# Editing a nanobody against a VOC domain-containing protein

Target, a VOC domain-containing protein: MKILQTLSRLYVNDLTSALEFHEELLGSPAAMRFKIPQIGLELAQIENILLIAGSDEALKPFRSTQATFLVDSLDEFKAYLEEKGAEILRGPNKVPTGKNMTVKHPDGSIVEYVEHSNRPENKK

Starting nanobody, numbered sequentially along its chain: QVKLQQSGGGLVQPGGSLRLSCAASESIGSLSVMGWYRQAPGNQRELVATITSDGSTNYADSVKGRFTISRDNAKNTVYLQMNNLEPGDTAVYYCNLDLTAVPLLSAPYWGQGTQVTVSS

Predicted structure:
């Protein structure tokens, strides 16, 4: 049971300007960029930053979630978190990229947990 | 701007049946999970059932064999058939839709809630 990466969520209204700023600040290009026109959002990952861009209305359902944790096993984390008094707010849900869930920790913080599918496996 | 409109619910005697419906206002992408959660007064919201766009289902143990979730992808609608209702099923039922084809972000949309009351 291992957290592979933690991502801080930054909610912004314009991805282009925020991306230029953060790429220069961190000295790295975005590792991933993705558009979700159905809900009016765009997102980009730069190292440990997840930029989530859209109108204030489009962002509203997401603003309470404070971080995204990439994990090796979602099911093991679910069992552990429930034993520690956390509340599973949503999921687990299976998706083409793997599995995800939203968790309220005992301290009230809200985090999305994501397990990526390795099919085909990322080979080194 | 995804909106979920719920219908159904009401008062029913123990052993009775109800059917809940929830329609999404927008055509959602090829991968979404729809579902039902419920909350009784003084309790946390709990999962009842989920269904993926390809039809895979998941049920809470407390409702297995009594409740059936189904969806009509052409109408962006999810249904919950509730049979053999018990007083313990009394709660506000919330429809949920997640657009989960996004690699690092889910889209948790909720319906307005529908009261179900099981009372003699």
């Amino acid at each position: 049971m291992k957290i592979l990466q933690t991502l801080s969520r930054l909610y912004v209204n314009d991805l282009t300007s925020a991306l230029e700023f953060h790429e220069e600040l961190l000295g790295s290009p975005a590792a991933m960029r993705f558009k979700i026109p159905q809900i009016g959002l765009e997102l980009a990952q730069i190292e440990n930053i997840l930029l989530i861009a859209g109108s204030d209305e489009a962002l509203k359902p997401f603003r309470s979630t404070q971080a995204t944790f990439l994990v090796d096993s979602l099911d093991e984390f679910k069992a552990y978190l429930e034993e520690k008094g956390a509340e599973i707010l949503r999921g687990p849900n299976k998706v083409p990229t793997g599995k995800n869930m939203t968790v309220k920790h005992p301290d009230g913080s809200i985090v999305e947990y994501v397990e990526h599918s390795n099919r085909p496996e990322n080979k080194k | 701007q995804v909106k979920l409109q719920q219908s159904g619910g009401g008062l029913v005697q123990p052993g009775g049946s109800l059917r809940l419906s929830c329609a999404a206002s927008e055509s959602i992408g090829s991968l979404s999970v729809m579902g039902w959660y419920r909350q009784a007064p003084g309790n946390q919201r709990e999962l009842v059932a989920t269904i993926t766009s390809d039809g895979s289902t998941n049920y809470a143990d407390s409702v297995k064999g009594r409740f059936t979730i189904s969806r009509d992808n052409a109408k962006n609608t999810v249904y919950l058939q509730m049979n053999n209702l018990e007083p313990g099923d009394t709660a506000v039922y919330y429809c949920n839709l997640d657009l989960t084809a996004v690699p690092l972000l889910s889209a948790p949309y909720w319906g307005q809630g529908t009261q179900v009351t099981v009372s003699s």

All structures and outcomes described here were predicted by computation, and none was measured experimentally.

## The CDR3 loop and its surroundings

Round 1 introduced A101I, P103Q and L105I. Relative to the starting nanobody, they made the predicted interaction stronger. A101 had only grazed target F34, whereas I101 lay against target F34, I36, L43 and F62, a greasy patch suited to a larger aliphatic side chain. Q103 traded proline's contacts with target M32 and F34 for T97 and H116, with a backbone hydrogen bond to the histidine. I105 kept target L43 and F62 and added R9 and I52.

Fuller hydrophobic packing probably helped, although no edit could be credited alone. This design became the template, the best so far and the basis for further edits.

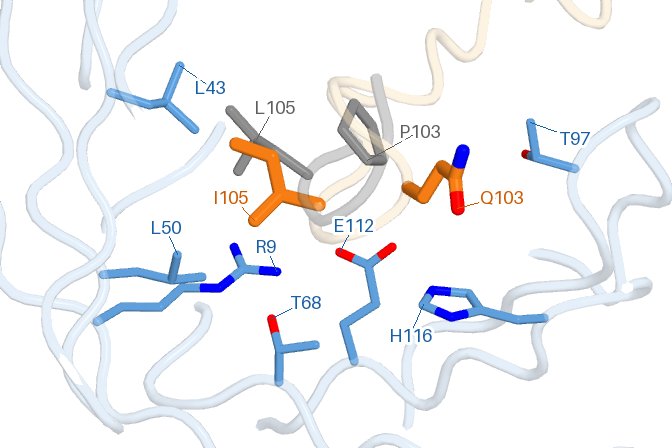
Binder edits L105I and P103Q near target R9, L43, T97 and H116, with old side chains gray, new ones orange and target residues blue. Here and below, any dashes link polar atoms that lie close in one sampled model; the text follows the consensus of the predictions, so the two can differ.

With round 2's L31W, P108Y and Y109V applied, predicted binding was greatly reduced, and the template was kept. L31 in CDR1 had rested on target P96, while P108 and Y109 in CDR3 had met target R90 and P61, respectively. The variant could not be placed reliably, so its contacts were unknown. Added bulk or the loss of proline's rigidity may have disturbed the fit.

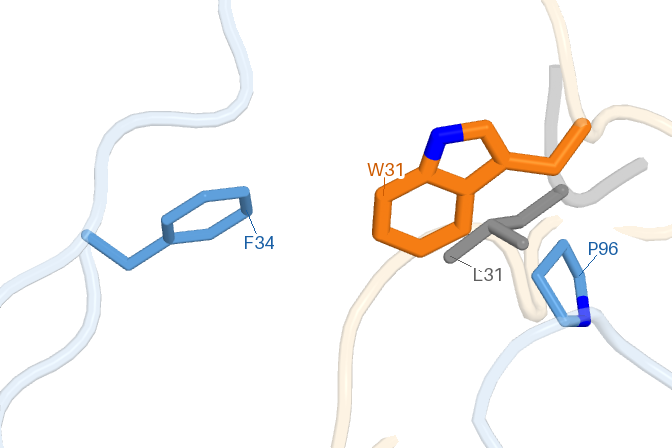
Binder edit L31W near target F34 and P96.

Round 3 combined T100Y, Q103T and S106H, which severely undermined the modelled interaction. In the template, T100 and S106 both hydrogen-bonded to target N100, S106 also bonded to target E112 through side chain and backbone, and Q103 met target T97 and H116. No dependable complex emerged. Rings may have been too large for sites occupied by small hydroxyl-bearing residues.

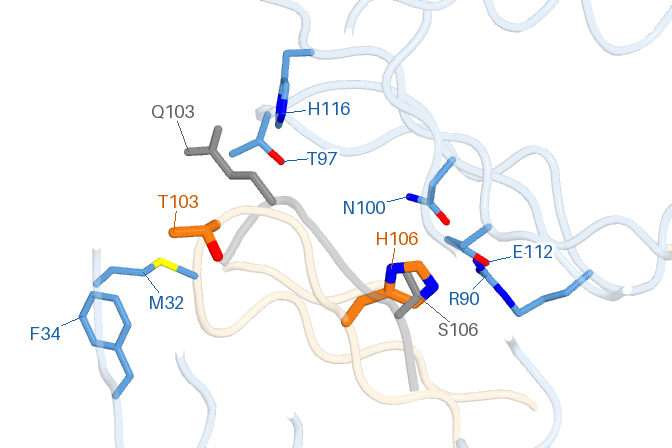
Binder edits S106H and Q103T near target T97, N100, E112 and H116.

Round 4's S106N and P108V were predicted to be highly detrimental to binding relative to the template. They replaced the serine bonded to target N100 and E112 and the proline lying against target R90, leaving the binding geometry uncertain. Asparagine can also form hydrogen bonds, but its longer reach may not have suited this site. Valine could equally have changed the loop's shape.

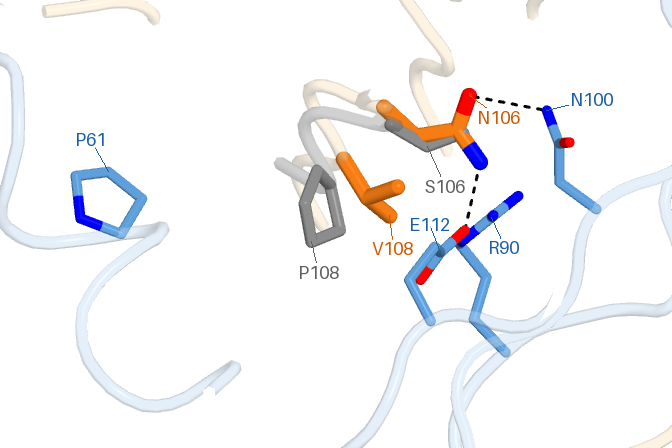
Binder edits S106N and P108V near target R90, N100 and E112.

Round 5 assessed the L31W and S106Y variant, whose computed binding was far weaker than the template's. No trustworthy structure showed what became of leucine's contact with target P96 or serine's bonds to target N100 and E112. Both replacements were large aromatics, so crowding at either site was plausible.

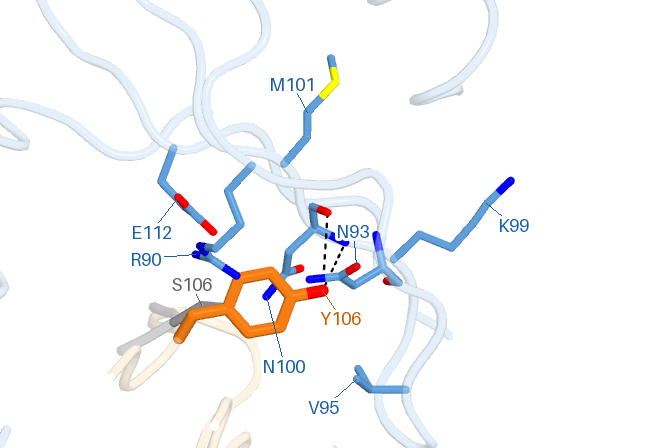
Binder edit S106Y near target R90, N100 and E112.

In round 6, S27D, S106N and P108F made the predicted interaction much weaker than the template's. S27 in CDR1 had merely brushed target Q38, whereas S106 and P108 had engaged target N100, E112 and R90. That made the CDR3 edits the likelier cause, though the variant's placement was too uncertain to confirm it.

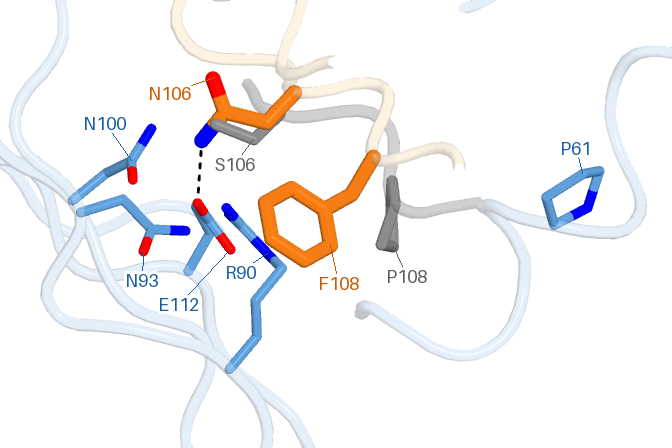
Binder edits S106N and P108F near target P61, R90, N100 and E112.

With S27Q, D98I and Y109G applied in round 7, expected binding fell sharply, and the template again stayed. D98 had formed a salt bridge with target R90 and a hydrogen bond to target N93, neither of which an isoleucine side chain can make. Glycine removed the ring that had touched target P61, while S27 had little contact to lose. Lost charge pairing was a reasonable suspect, but no reliable complex was obtained.

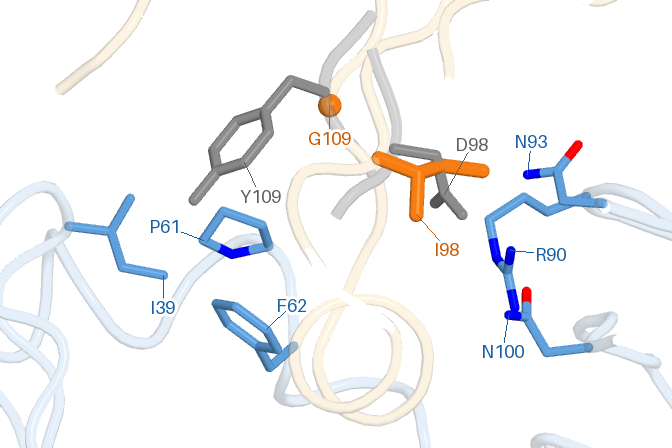
Binder edits D98I and Y109G, laid onto the template's pose, near target P61, R90 and N93.

## The CDR3 tip and CDR1

Round 8 brought I28L and I105M, which reinforced the modelled interaction. I28 had skimmed target I39, and L28 made no lasting contact. M105 retained target L43, I52 and F62 but left R9. Elsewhere, binder L31 exchanged target P96 for T97, and binder Y109 exchanged target P61 for I39. Flexible methionine may have settled more comfortably into the hydrophobic patch, though the contacts did not clearly explain the gain. Both edits entered the template.

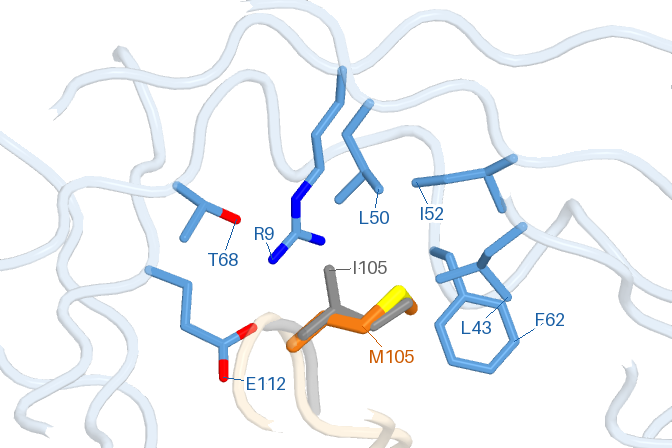
Binder edit I105M near target R9, L43, I52 and F62.

Round 9's V33I and L104Y were predicted to harm binding greatly relative to the new template. I33 kept target N93 and added V95. Y104 retained leucine's contacts with target L7, L70 and T68, lost L50, reached M32, and gained hydrogen bonds to target Q45 and R9. Meanwhile, binder L31 lost target V95 and T97, and binder T100 lost its bond to target N100. Accommodating the larger residues may have displaced their neighbors, outweighing the local gains. Neither edit was kept.

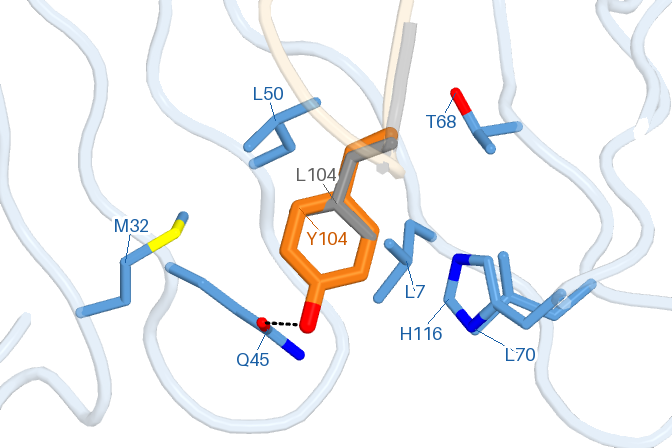
Binder edit L104Y near target L7, M32, Q45, L50 and T68.

Round 10 examined V33D with Q103N, and computed binding was far weaker than the template's. V33 had leaned on target N93, and Q103 on target T97 and H116. Aspartate may have put a charge where shedding water was costly, while asparagine shortened the reach at 103. Without a credible bound structure, these remained guesses.

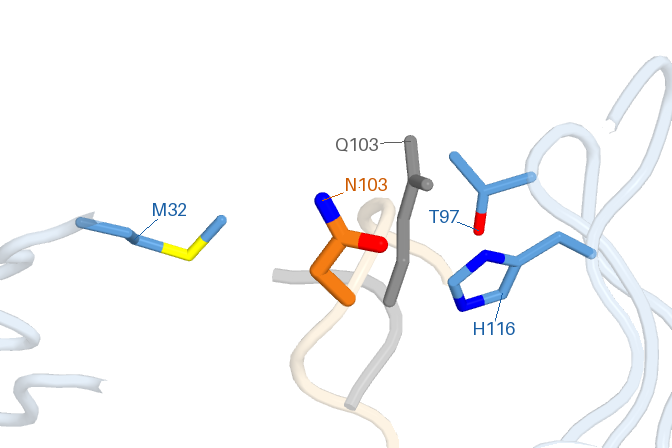
Binder edit Q103N, laid onto the template's pose, near target M32, T97 and H116.

In round 11, S30R, N96T and D98Y made the predicted interaction much weaker than the template's. S30 had lain at the fringe of target V95 and P96, and N96 at the fringe of target R90. D98 had more to lose, since tyrosine lacks the charge that paired it with that arginine. The new contacts could not be established, but the result echoed round 7.

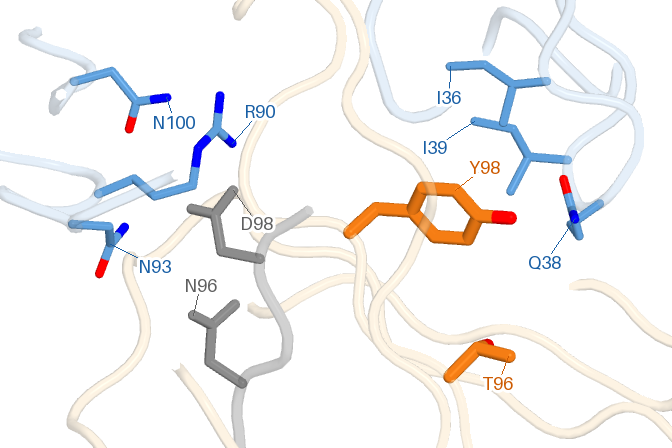
Binder edits D98Y and N96T near target R90, N93 and N100.

With L31F, V102L and Q103G applied in round 12, predicted binding was enhanced. F31 covered target V95 and P96, where leucine had met V95 and T97. L102 kept valine's contact with target F34 and extended to M32. G103 gave up side-chain packing on target T97 and H116 but preserved the backbone bond to H116. Nearby, binder L104 lost target L7 and L70, while binder Y109 regained target P61.

Better coverage of nonpolar surface may have helped, and glutamine's side chain appeared dispensable in this combination. All three edits joined the template.

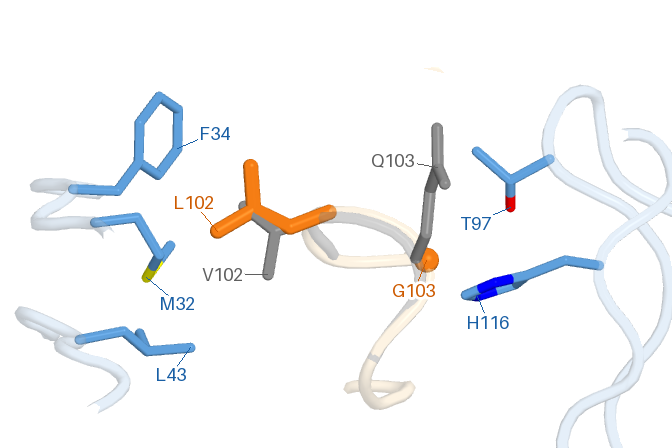
Binder edits Q103G and V102L near target M32, F34, T97 and H116.

Round 13 tried E26L, F31W and G103A, which badly undermined the modelled interaction. L26 settled against target Q38, which glutamate had hardly reached, and W31 added target F34 to V95 and P96. A103 touched target G98 and replaced the backbone bond to target H116 with bonds to T97 and N100. In the binder's framework, Y37 lost target R90 and G91, and Q44 lost target E87. The new loop contacts may have come at the price of tilting the framework away, and the edits were dropped.

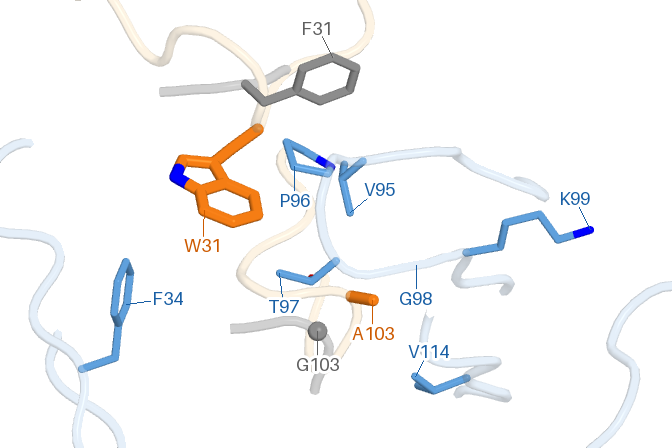
Binder edits G103A and F31W near target F34, V95, P96, T97 and G98.

## The interface rim and the flanks of CDR3

Round 14's T50Q and Y109F were predicted to be detrimental to binding relative to the template. Position 50 in CDR2 stayed in only glancing contact with target N93, and F109 sat on target P61 as tyrosine had. Binder I101 lost target L43, but the contacts at the edited sites offered no clear explanation.

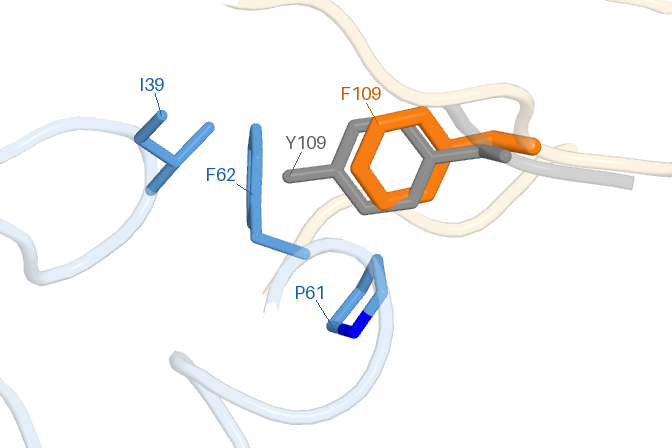
Binder edit Y109F near target I39, P61 and F62.

Round 15 assessed L28S, D98Y and S106K, and expected binding was far weaker than the template's. L28 had scarcely met target Q38 and I39, whereas D98 had bonded to target R90 and N93, and S106 to target R90 and E112. No convincing complex was found. Lysine might in principle pair with that glutamate, but adding a long cation near the arginine while removing its acidic partner probably disrupted the polar network.

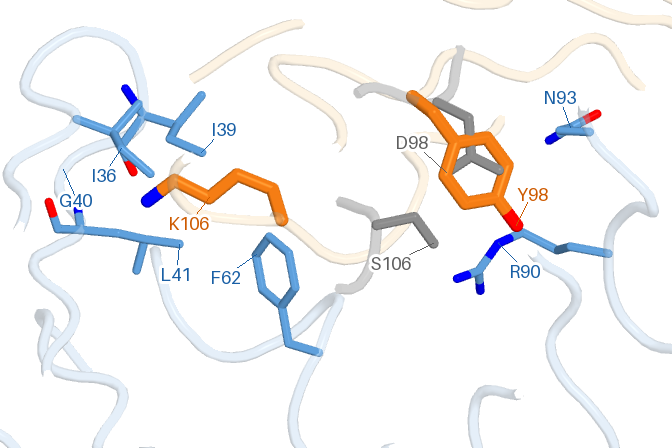
Binder edits S106K and D98Y, laid onto the template's pose, near target F62, R90 and N93.

## The whole interface

The round 12 template was the best design, with a confidently modelled interface and predicted binding far better than the start's. It carried I28L, L31F, A101I, V102L, P103G and L105M.

Final sequence: QVKLQQSGGGLVQPGGSLRLSCAASESLGSFSVMGWYRQAPGNQRELVATITSDGSTNYADSVKGRFTISRDNAKNTVYLQMNNLEPGDTAVYYCNLDLTILGLMSAPYWGQGTQVTVSS

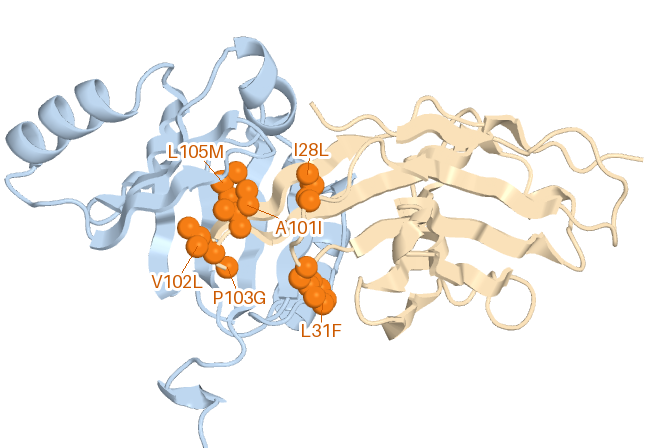
The final complex, with the target pale blue, the binder pale orange and side chains that differ from the start as orange spheres.

The predictions favored a hydrophobic CDR3 tip: I101 against target I36 and L43, L102 against M32 and F34, L104 against L50, and M105 against L43, I52 and F62. Glycine sufficed at binder position 103 for the backbone bond to target H116, and F31 suited target V95 and P96.

They also favored keeping an acid at binder position 98 for target R90 and N93, a small hydroxyl at 106 for target R90 and E112, and proline at 108 against target F62 and R90. Framework Y37 and Q44 supported this arrangement at target R90, G91 and E87.

Designs that replaced binder D98, S106 or P108, or carried W31 or Y104, all had much weaker predicted binding. Those edits always came with others, so individual blame remained uncertain, but the predictions argued against disturbing the polar contacts or adding aromatic bulk at the expense of contacts elsewhere.